# Side-chain replacements in a nanobody against a DUF3168 protein

The target is a DUF3168 domain-containing protein from Chromobacteriaceae.

Target sequence: MLVELLAAPEVAALVGDRVFPVHLPDEPVLPAIAYQVLDEKRQQIARRPSGRVRSLVQLSIVAPDYDAAYAVAWVIRRRLERWRGRAGGVLVYDALEESSQDIGDGIPHIVATTWRIYWKEA

Starting nanobody, numbered sequentially along its chain: QWQLVESGGGLVQAGGSLRLSCTASGFLISDRLLGWYRQTAGNEREWVALILDNGHIAYADSVKGRFTISRDNAKNTVYLQMNSLKPEDTAVYYCTASDPSVRDDDILYWGQGTPVTVSS

Folding the sequences together gives this model.
Amino acid sequence: MLVELLAAPEVAALVGDRVFPVHLPDEPVLPAIAYQVLDEKRQQIARRPSGRVRSLVQLSIVAPDYDAAYAVAWVIRRRLERWRGRAGGVLVYDALEESSQDIGDGIPHIVATTWRIYWKEA
Amino acid sequence: QWQLVESGGGLVQAGGSLRLSCTASGFLISDRLLGWYRQTAGNEREWVALILDNGHIAYADSVKGRFTISRDNAKNTVYLQMNSLKPEDTAVYYCTASDPSVRDDDILYWGQGTPVTVSS
């Protein structure tokens, strides 16, 4: 699901396929994204499993400078904000940015964005 | 019909300058995500410079301080001023513009490219 969402042309144009689970590789090419699922909750309808899931996902955007990190974060927001569609064999109903935080002002520059994603298996 | 047409590429000596132009037809560049990308033989396209639809500008680390992206909405044209050129800047350069319907499928418009060769 998440890797396919971040493979959208506008995002891939900035980071390529440099989207990694949890940790970036050693000496990564930047900009790059590390993603981590922080929480998942299965939702019930009429006290039964609905197949609907809410995922809380953190994206760590690592870039050479503030402007590059900002550009990646902005393009991700354009792509994901209130997005609906199929990704990774599942149906995504909605995606909402919960928070965004600059982590330090050094090199590399890091922006952590947290997304709430609602999805269902077909 | 929508087109992006790049011009201004060519052969230049290291340390020299070139100015690339990209003129859009069939749509207006205003309020779009605009960019320059480059591709060397056998490699993926890499971004060089970007103007976000909110006006924010970003550069790839390899060109920062040497290249300047700009636009002229009246001429419907995007520019890339390339100064202090190096042999590693040798590539085919492409301009891009976003579709206003960002949430629809793979909607980046691409030009055909203009080759730039920087000799040592």
């Amino acid at each position: 699901m998440l890797v396919e969402l971040l493979a959208a042309p506008e995002v891939a144009a900035l980071v390529g396929d440099r989207v990694f689970p949890v940790h970036l590789p050693d000496e990564p090419v930047l900009p790059a994204i590390a993603y981590q699922v922080l929480d998942e909750k299965r939702q019930q309808i009429a006290r039964r499993p609905s197949g609907r899931v809410r995922s809380l996902v953190q994206l760590s955007i690592v870039a050479p400078d503030y402007d590059a990190a900002y550009a990646v974060a902005w393009v991700i927001r354009r792509r994901l904000e209130r997005w609906r569609g199929r990704a990774g064999g599942v149906l995504v109903y909605d995606a909402l940015e919960e928070s965004s935080q600059d982590i330090g002002d050094g090199i590399p520059h890091i922006v952590a964005t947290t997304w709430r994603i609602y999805w269902k298996e077909a | 019909q929508w087109q992006l047409v790049e011009s201004g590429g060519g052969l230049v000596q290291a340390g020299g300058s070139l100015r690339l132009s990209c003129t859009a037809s069939g749509f207006l560049i205003s309020d779009r995500l605009l960019g320059w990308y480059r591709q060397t033989a056998g490699n993926e396209r890499e971004w060089v410079a970007l103007i976000l639809d909110n006006g924010h500008i970003a550069y790839a680390d390899s060109v920062k301080g040497r290249f300047t992206i700009s636009r002229d909405n009246a001429k419907n044209t995007v520019y890339l001023q390339m100064n202090s050129l190096k042999p590693e800047d040798t590539a085919v350069y492409y301009c891009t513009a976003s579709d206003p319907s960002v949430r629809d499928d793979d909607i980046l418009y691409w030009g055909q490219g203009t080759p730039v060769t920087v000799s040592s």

However plausible, the structures and binding effects described here are computed predictions, not measurements.

## Design 1: N54->Q

May I ask whether N54->Q is bad news for the nanobody's binding?

Prediction: Yes, it is expected to bind less well than the starting baseline. In the binder's CDR2 loop, N54 hydrogen-bonds to target Y70 and rests against target W74. Glutamine keeps the amide but adds a methylene, which may carry it past its partner. The variant cannot be placed reliably on the target, so N54 stays.

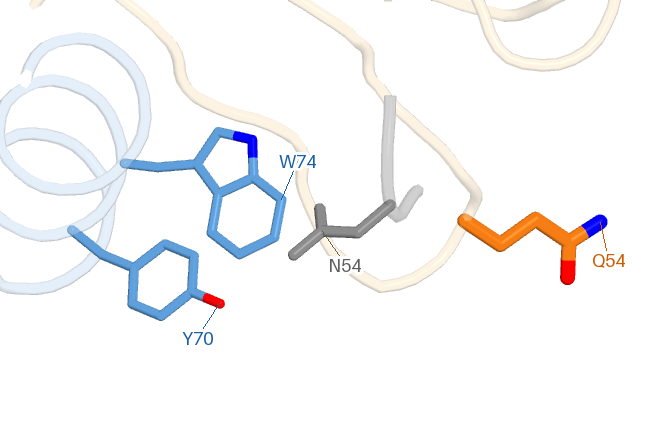
N54->Q overlaid on the baseline pose, with the old side chain in gray, the new one in orange, and target Y70 and W74 in blue. Each close-up shows one of several predicted models, with close polar atoms joined by dashes; the text counts only contacts that most of the models share.

## Design 2: D106->S

How does the D106->S variant compare with the baseline in affinity?

Prediction: It outperforms the baseline in computed affinity. In CDR3, binder D106 lies against target P9, whereas serine contacts target E10 and hydrogen-bonds to it. Removing a negative charge near that glutamate probably helps, and the new bond may contribute. S106 joins the baseline.

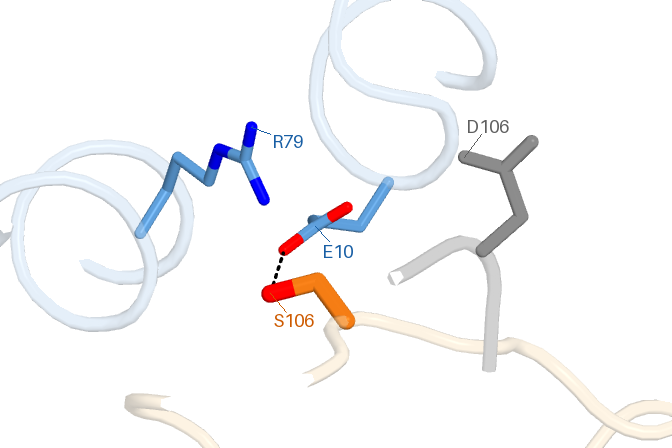
D106->S beside target E10 and R79, with the previous binder overlaid on the new pose.

## Design 3: L50->F

Can you explain what L50->F does to binding?

Prediction: It greatly impairs modelled binding. Binder L50, in CDR2, makes a nonpolar contact with L14 on a target helix. Phenylalanine is also hydrophobic, but its rigid ring may be too bulky for the space. No dependable pose emerges to confirm this, and leucine is kept.

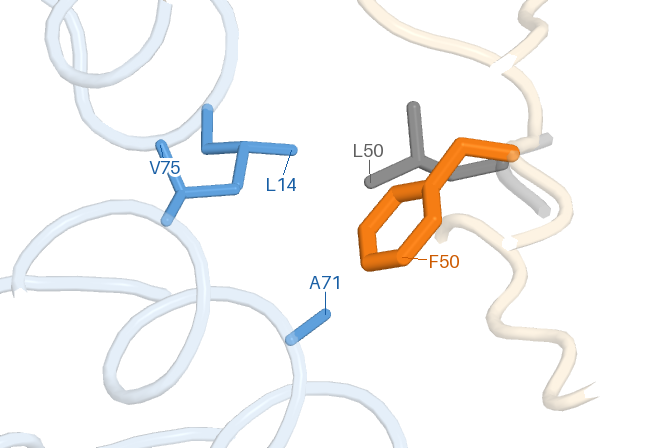
L50->F overlaid on the baseline pose, with target L14, A71 and V75.

## Design 4: N54->M

Is N54->M bad news for binding?

Prediction: Yes, predicted binding is far worse. Methionine could in principle lie against target W74, but it lacks the amide with which binder N54 bonds to target Y70. That loss is a plausible cause, although the variant's position on the target is uncertain. The baseline is unchanged.

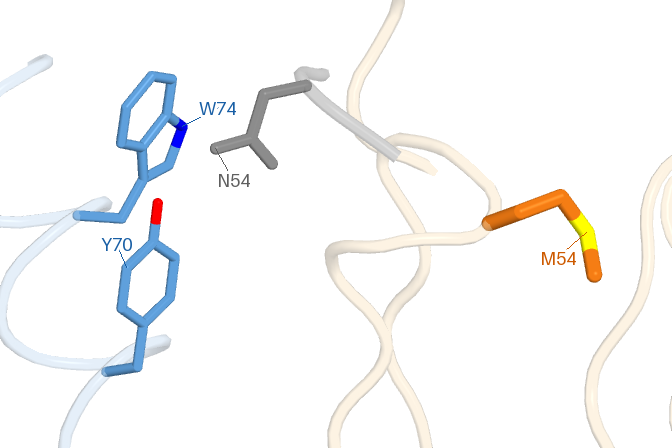
N54->M overlaid on the baseline pose, with target Y70 and W74.

## Design 5: I57->Y

Where does the affinity of the I57->Y variant stand relative to the baseline?

Prediction: It is computed to fall far short. Binder I57, in CDR2, only grazes target D67, and the variant has no trustworthy pose, so contacts do not explain the drop. Its binder neighbors H56 and A58 both meet the target, and isoleucine may help hold them in place. I57 stays.

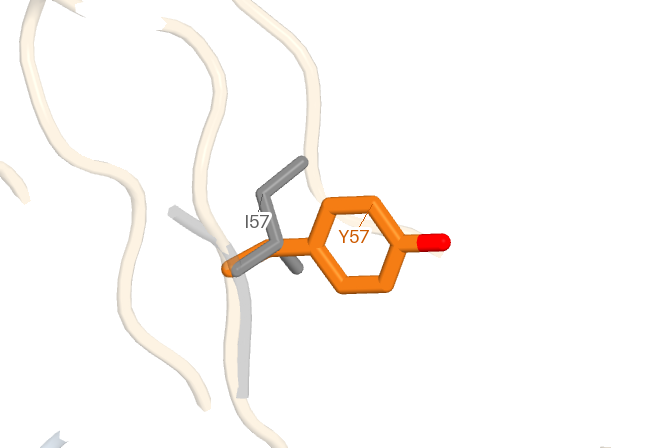
I57->Y overlaid on the baseline pose, with no target residue near enough to draw.

## Design 6: N54->Q

What does N54->Q do to binding now that the baseline carries S106?

Prediction: It severely impairs predicted binding. Again, no reliable arrangement replaces the contacts of binder N54 with target Y70 and W74. The serine in CDR3 does not rescue the longer amide, which suggests that reach matters here as well as polarity. Asparagine is retained.

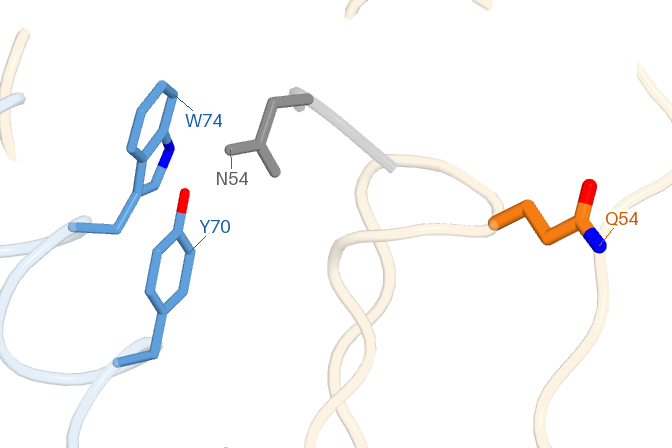
N54->Q overlaid on the pose of the current baseline, with target Y70 and W74.

## Design 7: R103->H

If you don't mind my asking, is R103->H bad news for binding?

Prediction: No, it is neither good nor bad, with modelled binding about the same. In the baseline, CDR3 residue R103 only brushes target W83. Histidine lightly touches target R78, R79, E81, R82 and W83 without engaging any firmly. Neither side chain appears to contribute much, and the baseline keeps R103.

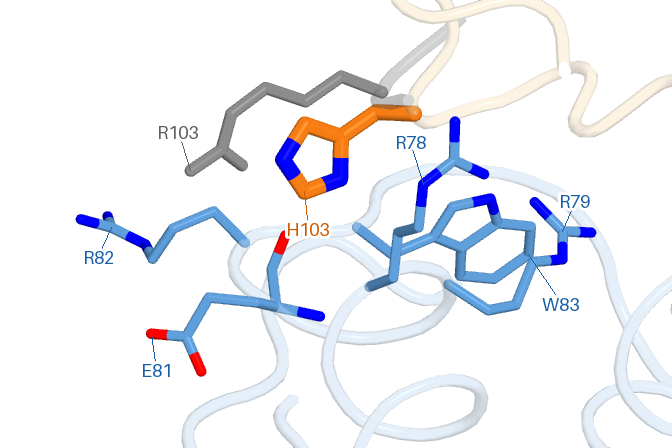
R103->H with target R78, R79, E81, R82 and W83.

## Design 8: H56->E

Could you tell me how the H56->E variant compares with the baseline in affinity?

Prediction: Its expected affinity is far lower. Binder H56, in CDR2, hydrogen-bonds to target D67 and sits against both D67 and Y70. Glutamate removes the ring and would bring a negative charge up to the aspartate. Repulsion is a reasonable inference, though the variant cannot be positioned with confidence. H56 stays.

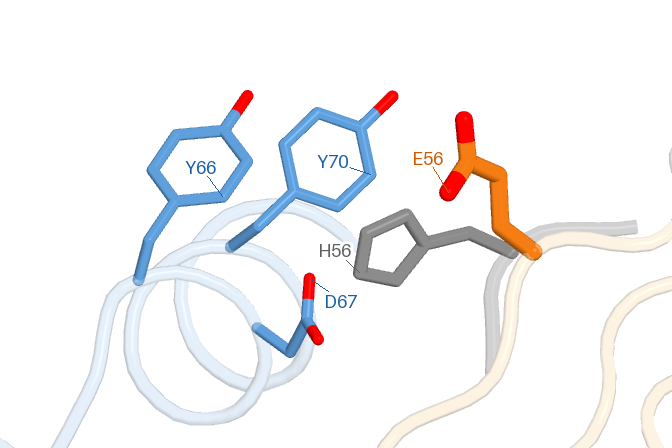
H56->E overlaid on the baseline pose, with target Y66, D67 and Y70.

## Design 9: L52->D

What effect does L52->D have on binding?

Prediction: It sharply weakens computed binding. Binder L52, in CDR2, nestles among Y70, A71 and W74 on one face of a target helix. Aspartate offers less nonpolar surface, and burying its charge would mean shedding water with little in return. That may be why no convincing complex emerges. Leucine remains.

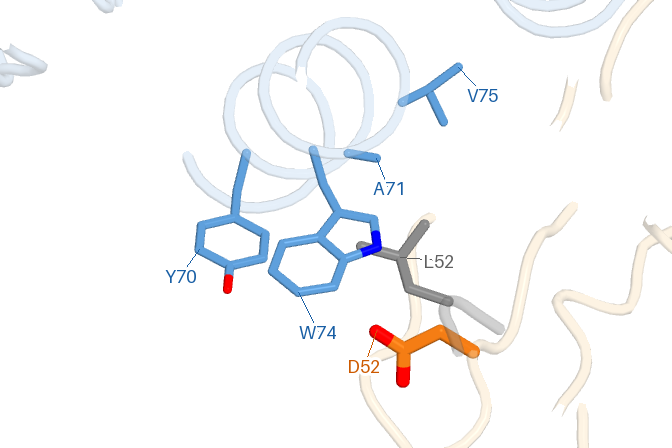
L52->D overlaid on the baseline pose, with target Y70, A71, W74 and V75.

## Design 10: S98->D

Would S98->D be bad news for binding?

Prediction: Yes, binding is predicted to be much worse. Binder S98, in CDR3, makes only glancing contact with target R78. An aspartate might seem suited to that arginine, yet the variant yields no reliable pose, and the contacts leave the loss unexplained. One possibility is interference with binder D53, which forms a salt bridge with R78 in the starting complex. S98 is kept.

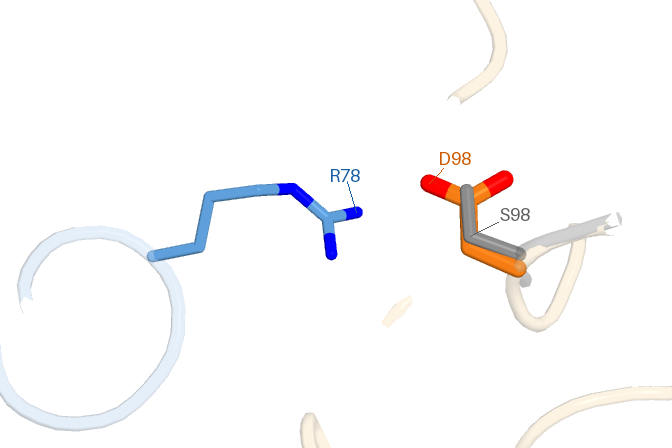
S98->D overlaid on the baseline pose, with target R78.

## Design 11: N54->L

How does the N54->L variant measure up to the baseline in affinity?

Prediction: Its modelled affinity falls far below the baseline's. Leucine is close to asparagine in size and might cover target W74, but its side chain cannot hydrogen-bond to target Y70. Its placement is uncertain, but together with glutamine and methionine it suggests that binder position 54 needs to be both short and polar. N54 stays.

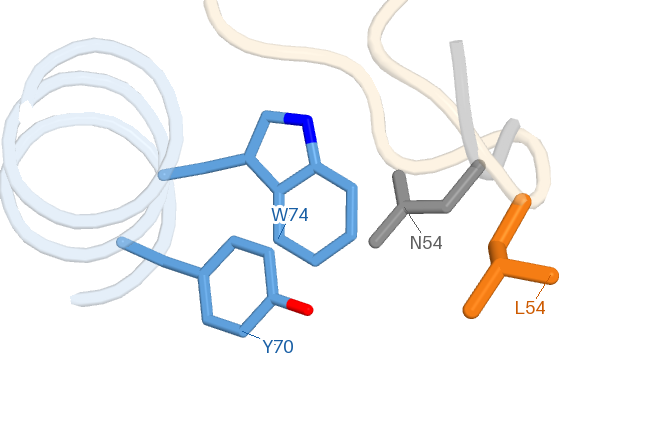
N54->L overlaid on the baseline pose, with target Y70 and W74.

## Design 12: I57->N

Can you explain how I57->N affects binding?

Prediction: It strongly impairs expected binding. Binder I57 has only a faint contact with target D67 to lose, and the variant's own contacts cannot be assigned. Since both a large aromatic and a small polar residue fare badly, isoleucine's branched, nonpolar shape may support CDR2 itself. It stays in the baseline.

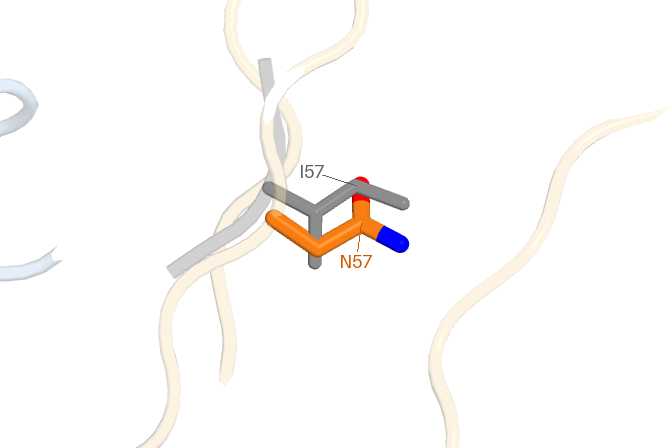
I57->N, with no target residue close enough to show.

## Design 13: P100->Y

May I ask whether P100->Y is bad news for binding?

Prediction: No, it is good news, as computed binding improves. Binder P100, in CDR3, has no consistent contact with the target, while tyrosine lies against target R78. An aromatic ring is a good partner for arginine's long chain and flat charged group, and removing proline may also let the loop adjust. Y100 is carried forward with S106.

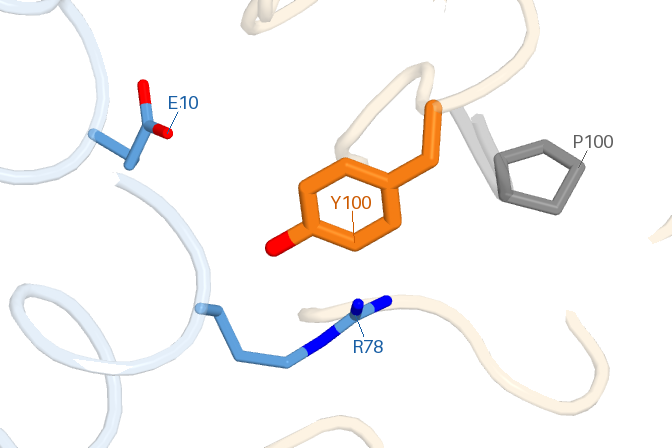
P100->Y with target E10 and R78.

## Design 14: L33->I

When you have a moment, how does the L33->I variant compare with the baseline in affinity?

Prediction: It surpasses the baseline in predicted affinity. Binder L33, in CDR1, just reaches target V75, while isoleucine skims W74, V75 and R78. Elsewhere, binder H56 gains a hydrogen bond to the backbone of target D67, binder D104 meets target R84, and binder L108 meets target E10. Moving the side chain's branch point may let the whole interface seat better. I33 joins the baseline.

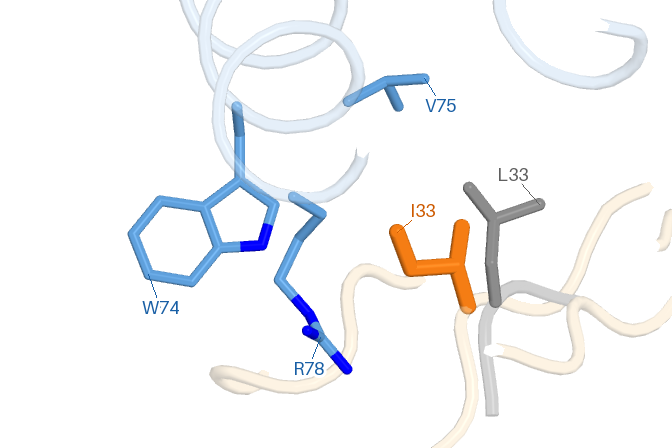
L33->I with target W74, V75 and R78.

## Design 15: L108->R

What does L108->R do to the nanobody's binding?

Prediction: It greatly reduces modelled binding. Binder L108, in CDR3, fits against target P9 and E10. Arginine only grazes these and A13, forming no salt bridge with E10. Binder Y37 gains a hydrogen bond to the backbone of target A13, but binder D104 loses its backbone hydrogen bond to target W83 and its contact with target R84. Losing leucine's close fit is a likely cause, and L108 stays.

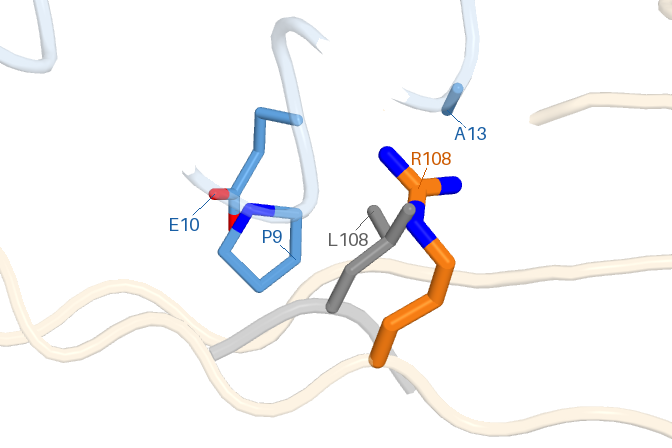
L108->R with target P9, E10 and A13.

## Design 16: S106->W

Is S106->W bad news for binding?

Prediction: No, it is neither good nor bad, as expected binding is about the same. Binder S106 now hydrogen-bonds to target E10 and R79. Tryptophan gives up those bonds and leans against R79, which may compensate. Binder D104 loses the same contacts as in design 15, suggesting that their loss alone does not explain that drop. The baseline keeps serine.

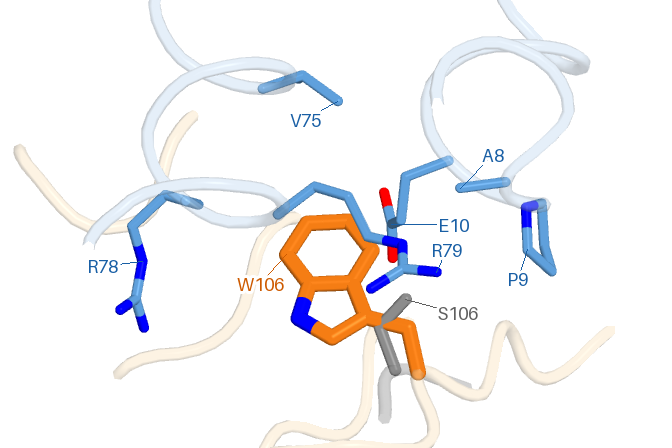
S106->W with target A8, P9, E10, V75, R78 and R79.

## The resulting design: L33->I/P100->Y/D106->S

The best design overall is design 14: QWQLVESGGGLVQAGGSLRLSCTASGFLISDRILGWYRQTAGNEREWVALILDNGHIAYADSVKGRFTISRDNAKNTVYLQMNSLKPEDTAVYYCTASDYSVRDDSILYWGQGTPVTVSS

It is predicted to bind far better than the start, with moderate confidence in the modelled interface. In this complex, binder Y100 also contacts and hydrogen-bonds to target E10.

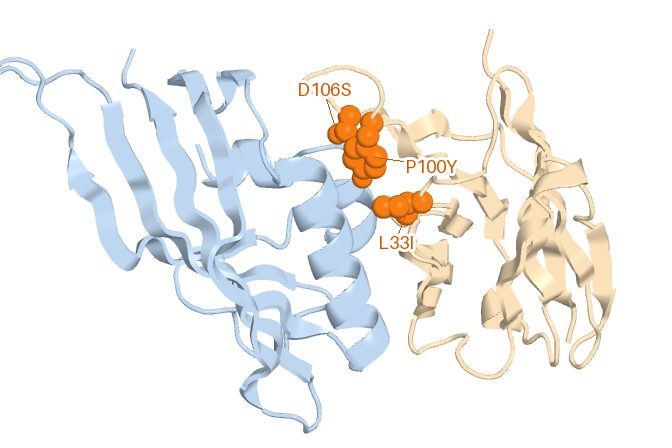
The whole final complex, with the target in pale blue, the binder in pale orange, and the L33->I/P100->Y/D106->S side chains as orange spheres.

## What this target wants from a binder

The predictions favor a CDR2 closely matched to the target helix running from D67 to R78. On the binder, that means leucine at 52 for the nonpolar face, a short amide at 54 for target Y70, and histidine at 56 for target D67. Binder L50 covers target L14 nearby. Binder D53 pairs with target R78, and framework residues Y37, W47 and W110 cover the area around target A13 and L14, though no replacement tests these four positions.

In CDR3, the predictions favor tyrosine at 100 against target R78, an uncharged residue at 106 near target E10, and leucine at 108 against target P9 and E10. Binder position 103 accepts arginine or histidine, and position 33 in CDR1 does better with isoleucine than leucine.

They argue against acidic residues at binder positions 52, 56 and 98, phenylalanine at 50, longer or nonpolar side chains at 54, and arginine at 108. They also favor keeping binder I57, despite how little it touches the target.